Q: The target is a TonB C-terminal domain-containing protein from Flavobacteriaceae.

Target sequence: MLRRTLSFLFFILLCTSCEYFWSSSSTSKSNLEVANTIIDFTKVDTYPVFSDCENYAESDNQKDCFYKMLPQKLGESLSKEDIKVKKVVNDVAWIDILIDNTGRTSLVDIISTTEIDEQIPDFRKIIEQSINRLPTMFPAKKQGILVRSQYRMAIEVKTI

Starting antibody Fv, with heavy (HC) and light (LC) chains each numbered sequentially: VH: QVQLQQSGAELMKPGASVKISCKATGYDFIYGHMEWVKQRPGHGLEWIGEIGLYRLKPHYNEKFKGKATFTADKSSNTAYMQLSSLTSEDSAVYYCARIALRGGRSIYYWGQGTSVTVSS VL: DIKMTQSPSSMYASLGERVTITCKASQDISNYLNWFQQKPGKSPKTLIYRASKLADGVPSRFSGSGSGQDYSLTISSLEYEDMGIYYCLQMYRGPRTFGSGTKLEIK

Structure prediction before any mutation:
């Protein structure tokens, strides 16, 4: 009788510790998704060319291929990140990116929200790294000159 | 040029509510959020919270939940903060502020401030 | 909440003097720190963003430095127009938090 009660009390204490452990390790996965909205600040004559768009480089479809591939390539790069959150997140961050006159992409800056920053403490670093992983493109042209171009994009943060 | 124009000073009685406006120009309204800040003499600057302007989703500092309510109107490029159940501790200058992303810069721009005085 | 410890709370300095104001964060904020100047009767104005980057129209005598938890604003040669209150703000996590301010007066 007494030993069974002590074993039951000891098991209850272990269950309390498991509950605490489950609470402290309980996280949800979040996706970073690139919205289709792209704001073009530079208005170049020829947009940057991904290798996937080489067949359109000299055609009227060149811009459309770039606008389709940029969110896709960034989304693929972001999907390599394993993002875990403790509370449900459903919010939007804005990024400005630069594609330089050598075709390399960098993060200019980002506006996030306090909810995103709180739930994903390395959010800004994750975005920067994901942008730096983008493939080198043939750069934009304006009046026959290779130029830098700048774009604004939305990053949706949503808990799965 | 980015500008934030706030509504004028308010003299209020305890227990009342006040709504402060902040009209934004010179930067597309929906890109980012609008933030609200309280300044009392001797208390410095306190962040009240923000409202994301794309989805109109507010986030509050826990200290101000139930005190402040954020809304915005995309068609007029105007954000609002309502303060409820006013007490003398709500007497302060209130600022709206926002970050504008432009040309590789993330600069905070501030409204001129709205003085709220709660008389006993 | 990330606590910002700003010092000094006030200071007097002479024209042409080098002035340094510091902010210490209670945790690493990865250079997500702004510096603001507030002149008497005016709203705050951005001096420095991202810890070290100079805002448009701000004189080059202003500079920001630091990393991790420790950040500084420096005025290389104080001018009369630099009187006012200086604030830091961390933007790494919510809630956003300000330093307590540094009142700068000229002797």
């Amino acid at each position: 009788m007494l030993r069974r009660t002590l074993s039951f009390l000891f098991f209850i204490l272990l269950c309390t510790s498991c509950e605490y452990f489950w609470s402290s390790s309980s996280t949800s996965k979040s996706n970073l998704e690139v919205a289709n909205t792209i704001i073009d600040f530079t208005k170049v004559d020829t947009y940057p060319v991904f290798s996937d768009c080489e067949n359109y480089a000299e055609s009227d479809n060149q811009k459309d291929c770039f606008y389709k591939m940029l969110p896709q390539k960034l989304g693929e790069s972001l999907s390599k990140e394993d993002i875990k959150v403790k509370k449900v997140v459903n919010d939007v961050a804005w990024i400005d990116i630069l594609i330089d006159n050598t075709g390399r992409t960098s993060l200019v800056d980002i506006i996030s929200t306090t909810e995103i920053d709180e739930q994903i403490p390395d959010f800004r670093k994750i975005i920067e790294q994901s942008i730096n992983r983008l493939p080198t493109m043939f750069p934009a042209k304006k009046q026959g000159i290779l130029v830098r171009s700048q774009y604004r994009m939305a990053i949706e943060v949503k808990t799965i | 040029q980015v500008q934030l124009q706030q509504s004028g000073a308010e003299l209020m009685k305890p227990g009342a509510s006040v709504k402060i406006s902040c009209k934004a120009t010179g930067y597309d309204f929906i890109y980012g959020h609008m933030e609200w800040v309280k300044q009392r003499p001797g208390h410095g600057l306190e962040w009240i919270g923000e409202i994301g302007l794309y989805r109109l989703k507010p986030h509050y500092n826990e200290k101000f939940k139930g005190k402040a309510t954020f809304t915005a109107d995309k068609s007029s490029n105007t954000a609002y903060m309502q303060l409820s159940s006013l007490t003398s501790e709500d007497s302060a200058v209130y600022y709206c502020a926002r970050i504008a992303l432009r040309g590789g810069r993330s600069i905070y721009y501030w409204g001129q401030g709205t003085s709220v005085t709660v008389s006993s | 909440d990330i606590k910002m410890t700003q010092s000094p709370s006030s200071m007097y300095a002479s024209l042409g003097e080098r002035v340094t104001i510091t902010c210490k964060a209670s945790q690493d904020i990865s250079n997500y720190l702004n510096w603001f100047q507030q002149k008497p009767g005016k709203s705050p104005k951005t001096l420095i963003y991202r810890a070290s980057k100079l805002a448009d129209g701000v004189p080059s005598r202003f500079s920001g430095s630091g990393s991790g938890q420790d950040y500084s604003l420096t005025i290389s040669s104080l001018e009369y127009e630099d009187m006012g209150i200086y604030y830091c703000l961390q933007m790494y996590r919510g809630p956003r938090t300000f330093g307590s301010g540094t009142k700068l007066e000229i002797k």

A: All structures and binding outcomes here are computed predictions, not laboratory measurements.

Q: The first trial is LC R93→E, in CDR-L3, where the arginine rests against target P121. What happens?

A: Predicted binding is weaker, so the start remains the working design. No reliable pose emerges, though repulsion from nearby target D117 and E118 is a plausible cause.

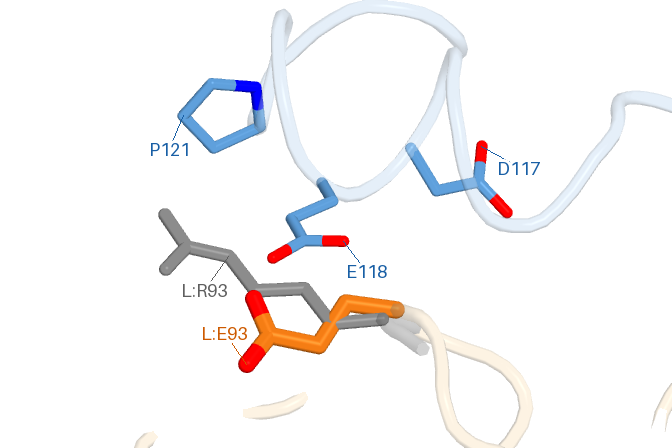
LC R93→E laid onto the earlier pose near target D117, E118 and P121, with the old side chain gray, the new one orange and target residues blue. These views use one predicted model apiece and draw its polar contacts as dashes; a bond that most other predictions lack is treated as absent in the text.

Q: What about HC L101→Y/S106→Y, in CDR-H3? L101 lies against target D96, D109 and I111, and its backbone hydrogen-bonds to R152. S106 hydrogen-bonds to target D109.

A: The pair is predicted to be harmful and is dropped. The pose is uncertain. Two large rings may crowd this patch, but neither can be blamed individually.

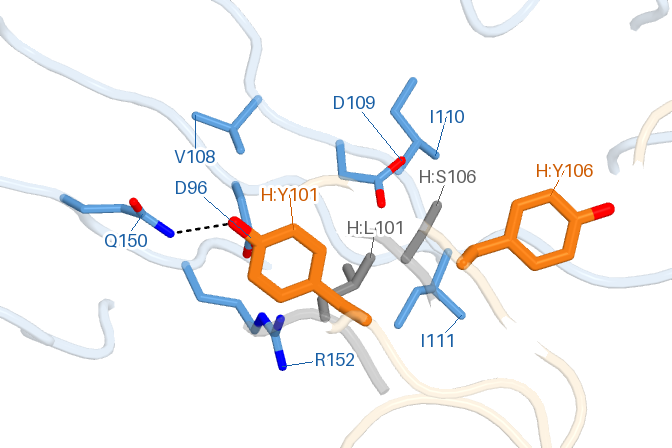
HC L101→Y/S106→Y near target D96, D109, I111 and R152.

Q: And LC R93→K, at the position touching target P121?

A: It is predicted to be harmless, with no gain, so arginine stays. Lysine finds no steady partner, and LC R50 loses its salt bridge to target D109. Given the glutamate result, charge may matter more here than the proline contact.

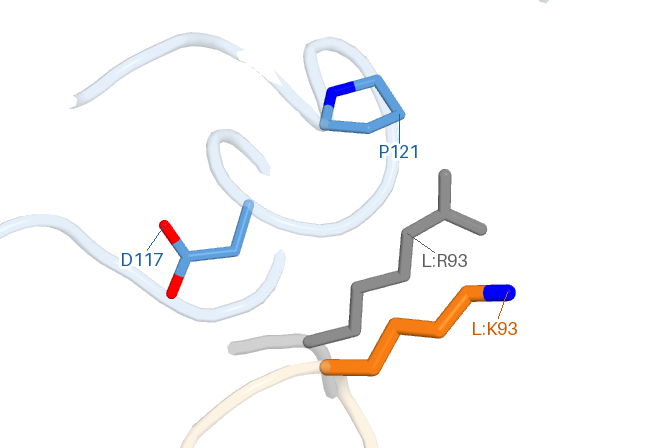
LC R93→K near target D117 and P121.

Q: LC G94, in CDR-L3, only grazes target T114 and E118. How does G94→L fare?

A: The modelled interaction gets weaker, and glycine is retained. Without a dependable pose the cause is unclear; leucine may lack room, or the loop may need glycine's flexibility.

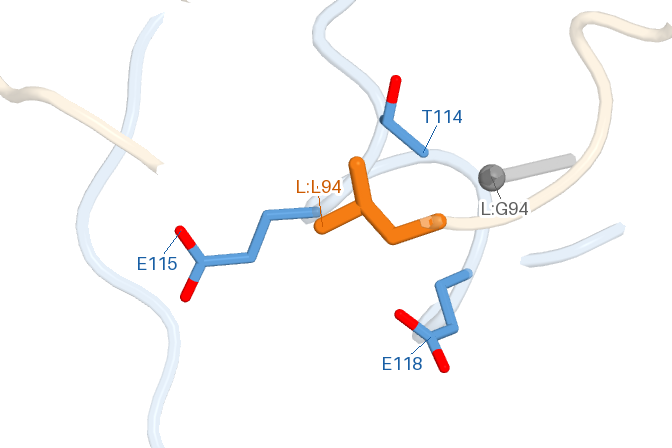
LC G94→L near target T114, E115 and E118.

Q: Consider HC G32→Y/I99→F. G32, in CDR-H1, brushes target W94 and I111, while I99, in CDR-H3, packs against that same isoleucine.

A: Together they are expected to reduce affinity, and both are set aside. The complex cannot be placed with confidence. Added bulk around target I111 is a possible cause, but this trial cannot separate the substitutions.

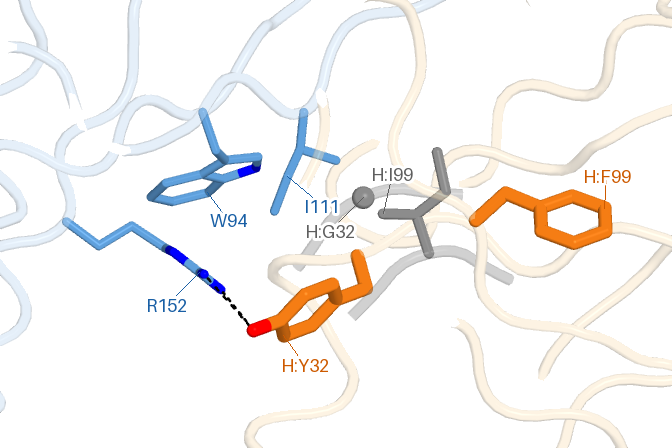
HC G32→Y/I99→F near target W94, I111 and R152.

Q: HC H33, in CDR-H1, hydrogen-bonds to the backbone of target S112. What does H33→L do?

A: Predicted binding is much stronger, and this becomes the working design. Leucine gives up the hydrogen bond and packs against target I111 and T113, whose nonpolar groups probably suit it better than histidine. The light chain also engages further: LC R96 now bonds to the target S112 backbone, the LC M91 backbone bonds to target R124, and LC Y92 leans on that arginine.

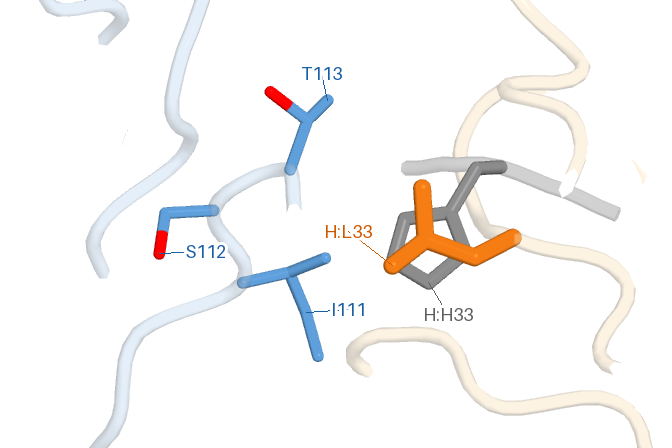
HC H33→L beside target I111, S112 and T113.

Q: Now LC R96→Y, in CDR-L3. Besides bonding to target S112, the arginine packs on and hydrogen-bonds to T114, forms a salt bridge with D117, and sits near the like-charged R124.

A: This variant is predicted to bind more weakly and is not kept. Tyrosine preserves only the packing on target T114, and HC S106 loses its bond to target D109. The arginine's polar contacts apparently outweigh any repulsion.

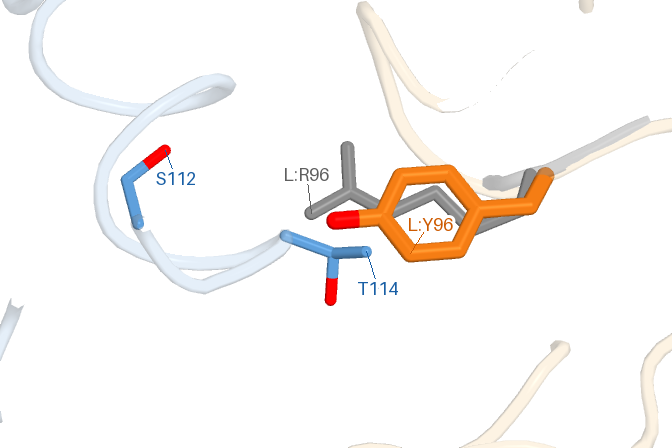
LC R96→Y near target S112 and T114, with the old binder laid onto the new pose.

Q: What of HC K57→S/LC Y32→R? K57, in CDR-H2, bonds to the target N90 backbone and pairs with E115. Y32, in CDR-L1, lies against target I110 and R124.

A: The combination is predicted to be harmful and is discarded. Serine bonds to target D91, but the salt bridge is gone. The new arginine and LC R50 both sit near target R124, which loses its contacts with LC M91 and Y92. Charge repulsion may contribute, though either substitution could be responsible.

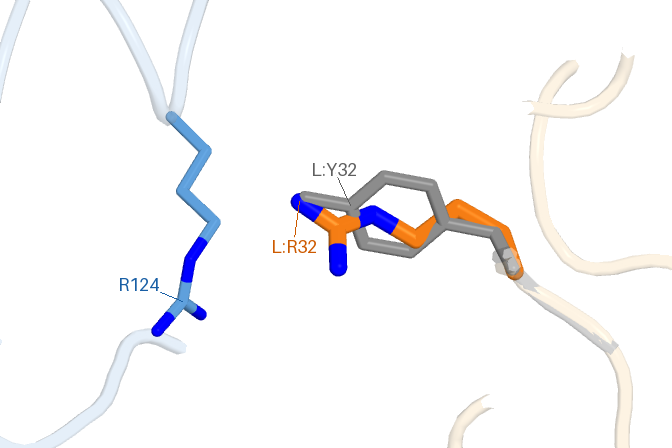
LC Y32→R beside target R124, with the old binder laid onto the new pose.

Q: HC L101 currently touches target D109, I111 and R152. How does L101→F compare?

A: Predicted binding is essentially unchanged, so leucine stays. The ring also reaches target W94, I95 and D96, but the pose shifts. HC K57 loses its salt bridge, and LC M91 and Y92 release target R124, so gains and losses may cancel.

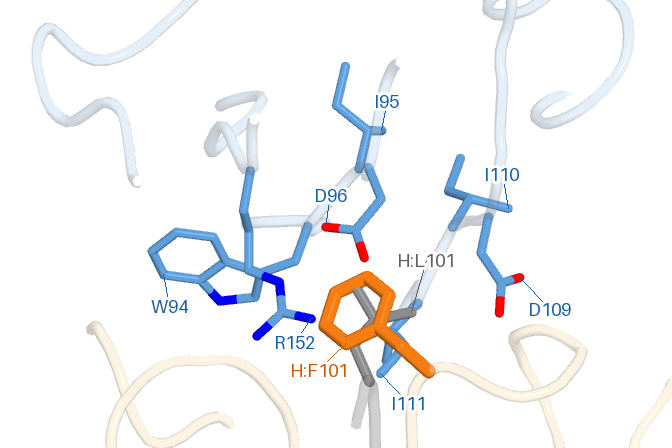
HC L101→F among target W94, I95, D96, D109, I111 and R152.

Q: And HC I99→F alone, replacing the isoleucine that meets target I111?

A: It is predicted to be harmless but no better, and is not adopted. Phenylalanine packs on the same residue, suggesting either hydrophobic side chain will serve. That casts suspicion on HC G32→Y in the earlier pair, although the working design has since changed.

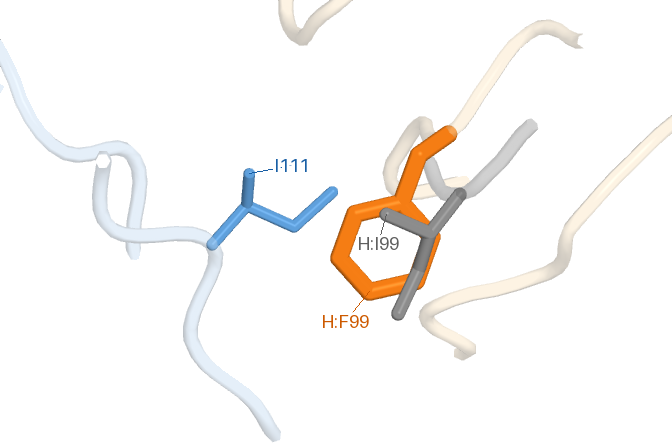
HC I99→F against target I111.

Q: LC R50, in CDR-L2, forms a salt bridge with target D109. What follows from R50→N?

A: The modelled interaction gets far weaker, so arginine remains. Asparagine makes no lasting contact, HC S106 loses its bond to target D109, and LC Y32 and M91 lose target R124. The bridge also vanished with LC R93→K at no evident cost, so these wider losses may explain more than the bridge alone.

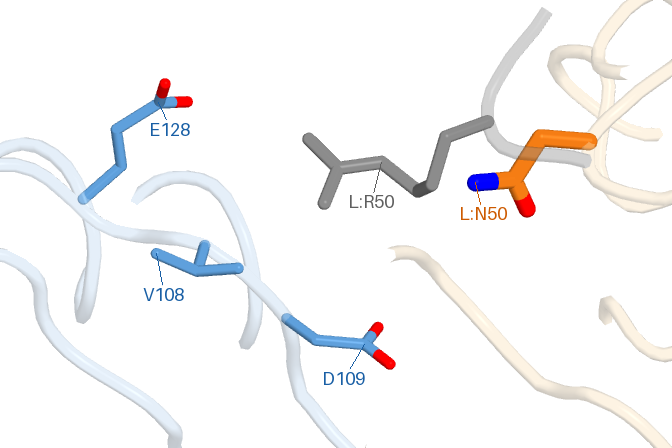
LC R50→N near target V108, D109 and E128.

Q: Take HC Y31→Q/L101→S. Y31, in CDR-H1, rests on target W94, and L101 on target D109, I111 and R152.

A: This pair is expected to enhance affinity and joins the working design. Glutamine packs against target I39, W94 and R152, hydrogen-bonding to the last. Serine bonds to target D109, touches I111, and bonds through its backbone to R152. The pose shifts, loosening the packing of HC L33. Polar side chains plausibly suit these charged partners, but the credit cannot be divided between them.

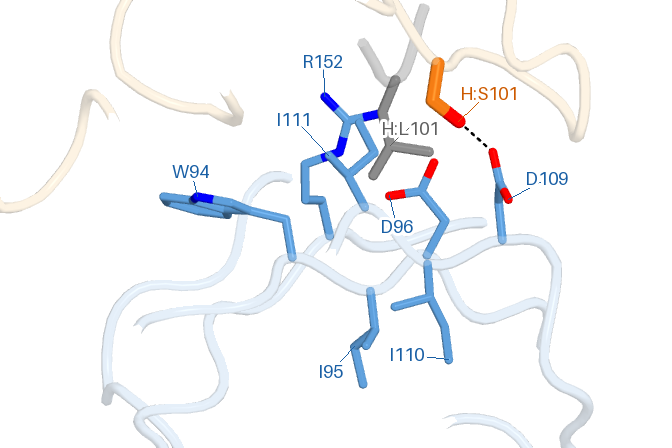
HC L101→S near target D109, I111 and R152.

Q: How about HC L33→I/G103→D? L33 now only skims target I111, S112 and T113, and G103, in CDR-H3, skims target V108 and Q150.

A: Predicted binding is weaker, and neither is carried forward. Isoleucine packs on target I111 and T113, while aspartate hardly reaches Q150. The pose moves and HC Q31 loses its hold on target R152. That loss may outweigh the added packing, whichever substitution causes it.

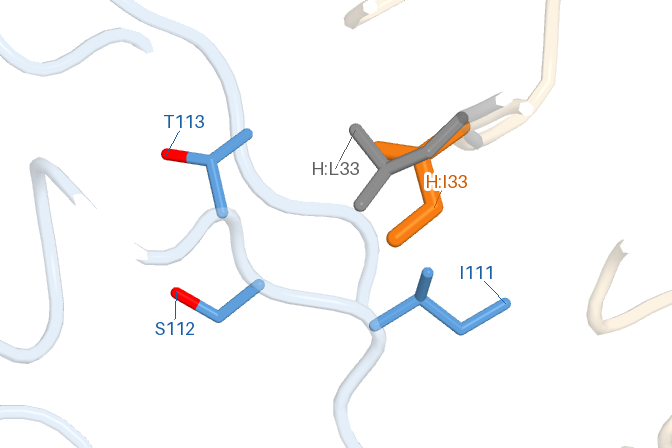
HC L33→I beside target I111, S112 and T113.

Q: What does HC L33→F do at that same light contact with target I111, S112 and T113?

A: It is predicted to bind much more weakly, so leucine is kept. No trustworthy pose is available. With leucine also preferred over histidine, the site may accommodate a flexible aliphatic side chain better than a rigid ring.

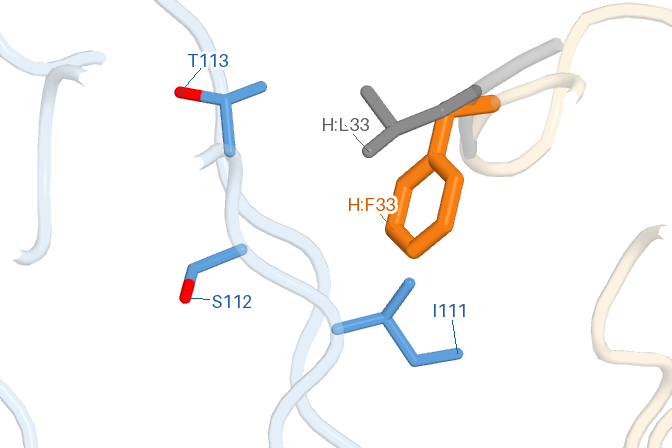
HC L33→F near target I111, S112 and T113.

Q: HC R55, in CDR-H2, hydrogen-bonds to target N90, packs on V92 and E156, and forms a salt bridge with E156. What about R55→N?

A: The modelled interaction gets stronger, and asparagine enters the working design. It gives up the salt bridge, keeps the target V92 contact and bonds to the N90 backbone. HC E50 gains packing on target T113, and HC H59 on target D91. The shorter side chain may let the loop settle closer.

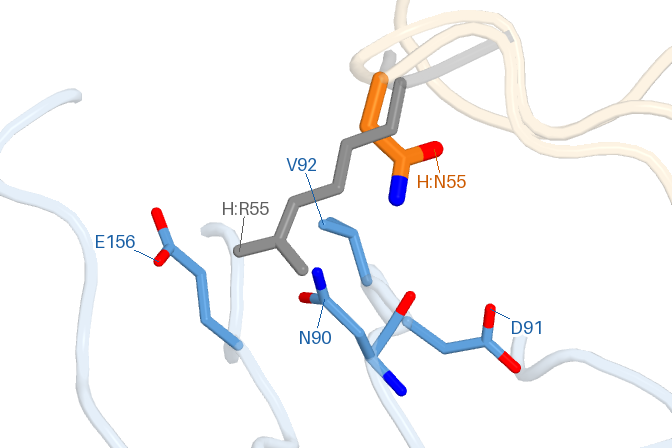
HC R55→N among target N90, D91, V92 and E156.

Q: Consider HC Q31→W/G103→N. Q31 contacts target I39, W94 and R152, with a hydrogen bond to the arginine, while G103 is at the fringe of target V108 and Q150.

A: The pair is expected to reduce affinity sharply and is rejected. Tryptophan packs on target T37, I39 and W94, and backbone bonds link it to target R152 and the asparagine to target Q150. But the pose shifts: HC E50 loses packing on target T114, HC Y54 leaves target V92, and HC N55 trades its target N90 bond for one to D91. Disturbing CDR-H2 may be the cost, though neither substitution is isolated.

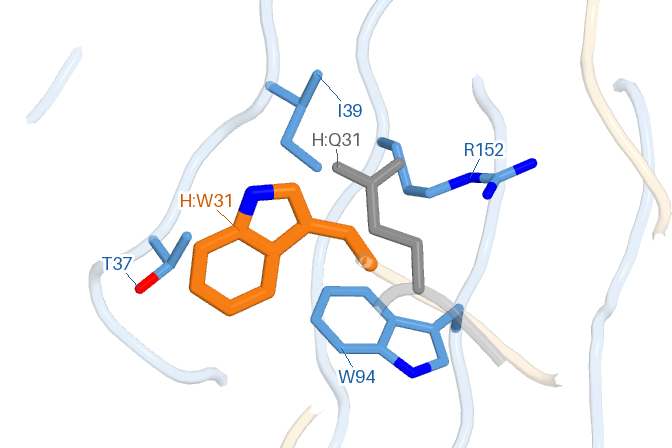
HC Q31→W near target T37, I39, W94 and R152.

Q: And HC N55→T, where asparagine bonds to the target N90 backbone and touches V92?

A: Predicted binding is weaker, so asparagine stays. Threonine keeps the target V92 contact but lacks the backbone bond, and the packing that HC E50 and H59 gained with asparagine disappears. Shortness alone seems insufficient; the amide's reach probably matters.

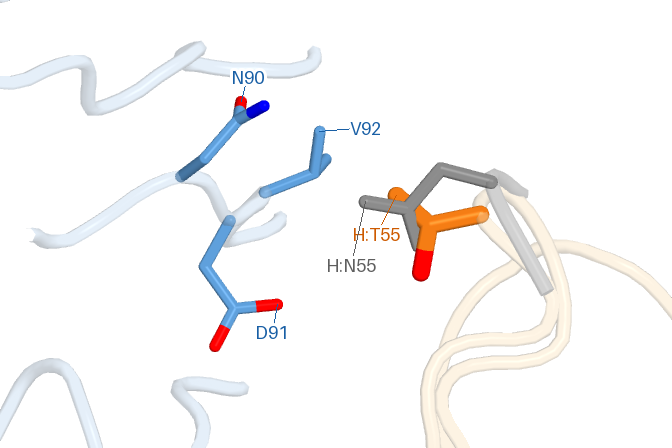
HC N55→T near target N90, D91 and V92.

Q: Which design comes out best overall?

A: The one carrying HC Y31→Q/H33→L/R55→N/L101→S, with the light chain unchanged. It has a confidently modelled interface and is predicted to bind much more tightly than the start.

Final sequence: VH: QVQLQQSGAELMKPGASVKISCKATGYDFIQGLMEWVKQRPGHGLEWIGEIGLYNLKPHYNEKFKGKATFTADKSSNTAYMQLSSLTSEDSAVYYCARIASRGGRSIYYWGQGTSVTVSS VL: DIKMTQSPSSMYASLGERVTITCKASQDISNYLNWFQQKPGKSPKTLIYRASKLADGVPSRFSGSGSGQDYSLTISSLEYEDMGIYYCLQMYRGPRTFGSGTKLEIK

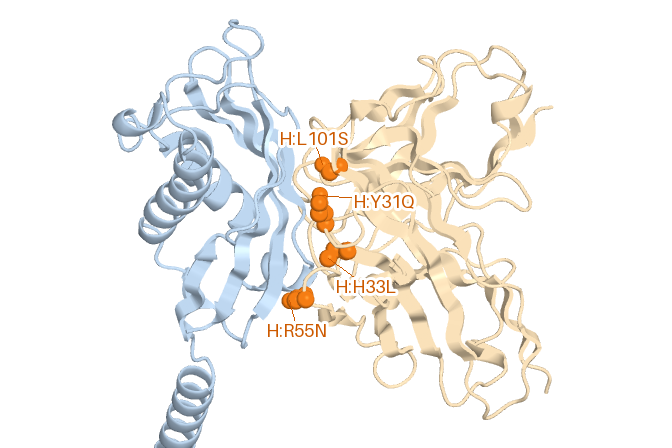
The whole final complex, with the target pale blue, the binder pale orange and side chains that differ from the start as orange spheres.

Q: What does this target want from a binder?

A: The predictions favor modest side chains with well-placed hydrogen bonds: leucine at HC 33 beside target T113, asparagine at HC 55 for the target N90 backbone, and, as a pair, glutamine at HC 31 and serine at HC 101 around target W94, D109, I111 and R152.

Unchanged residues carry the rest of the modelled interface. HC W47 and E50 hold target T114, HC Y54 covers target V92 and W94, HC H59 meets target D91 and E115, and LC Y32 rests on target R124. The predictions also favor keeping arginine at LC 50 and 96, and a positive charge at LC 93, near acidic parts of the target.

They disfavor a ring at HC 33, threonine at HC 55, glutamate at LC 93 and leucine at LC 94. Every variant replacing a glycine also has weaker predicted binding, although most include a second substitution. Phenylalanine at HC 99 or 101 is tolerated without benefit, and extra contacts seem to help little when they cost existing ones elsewhere.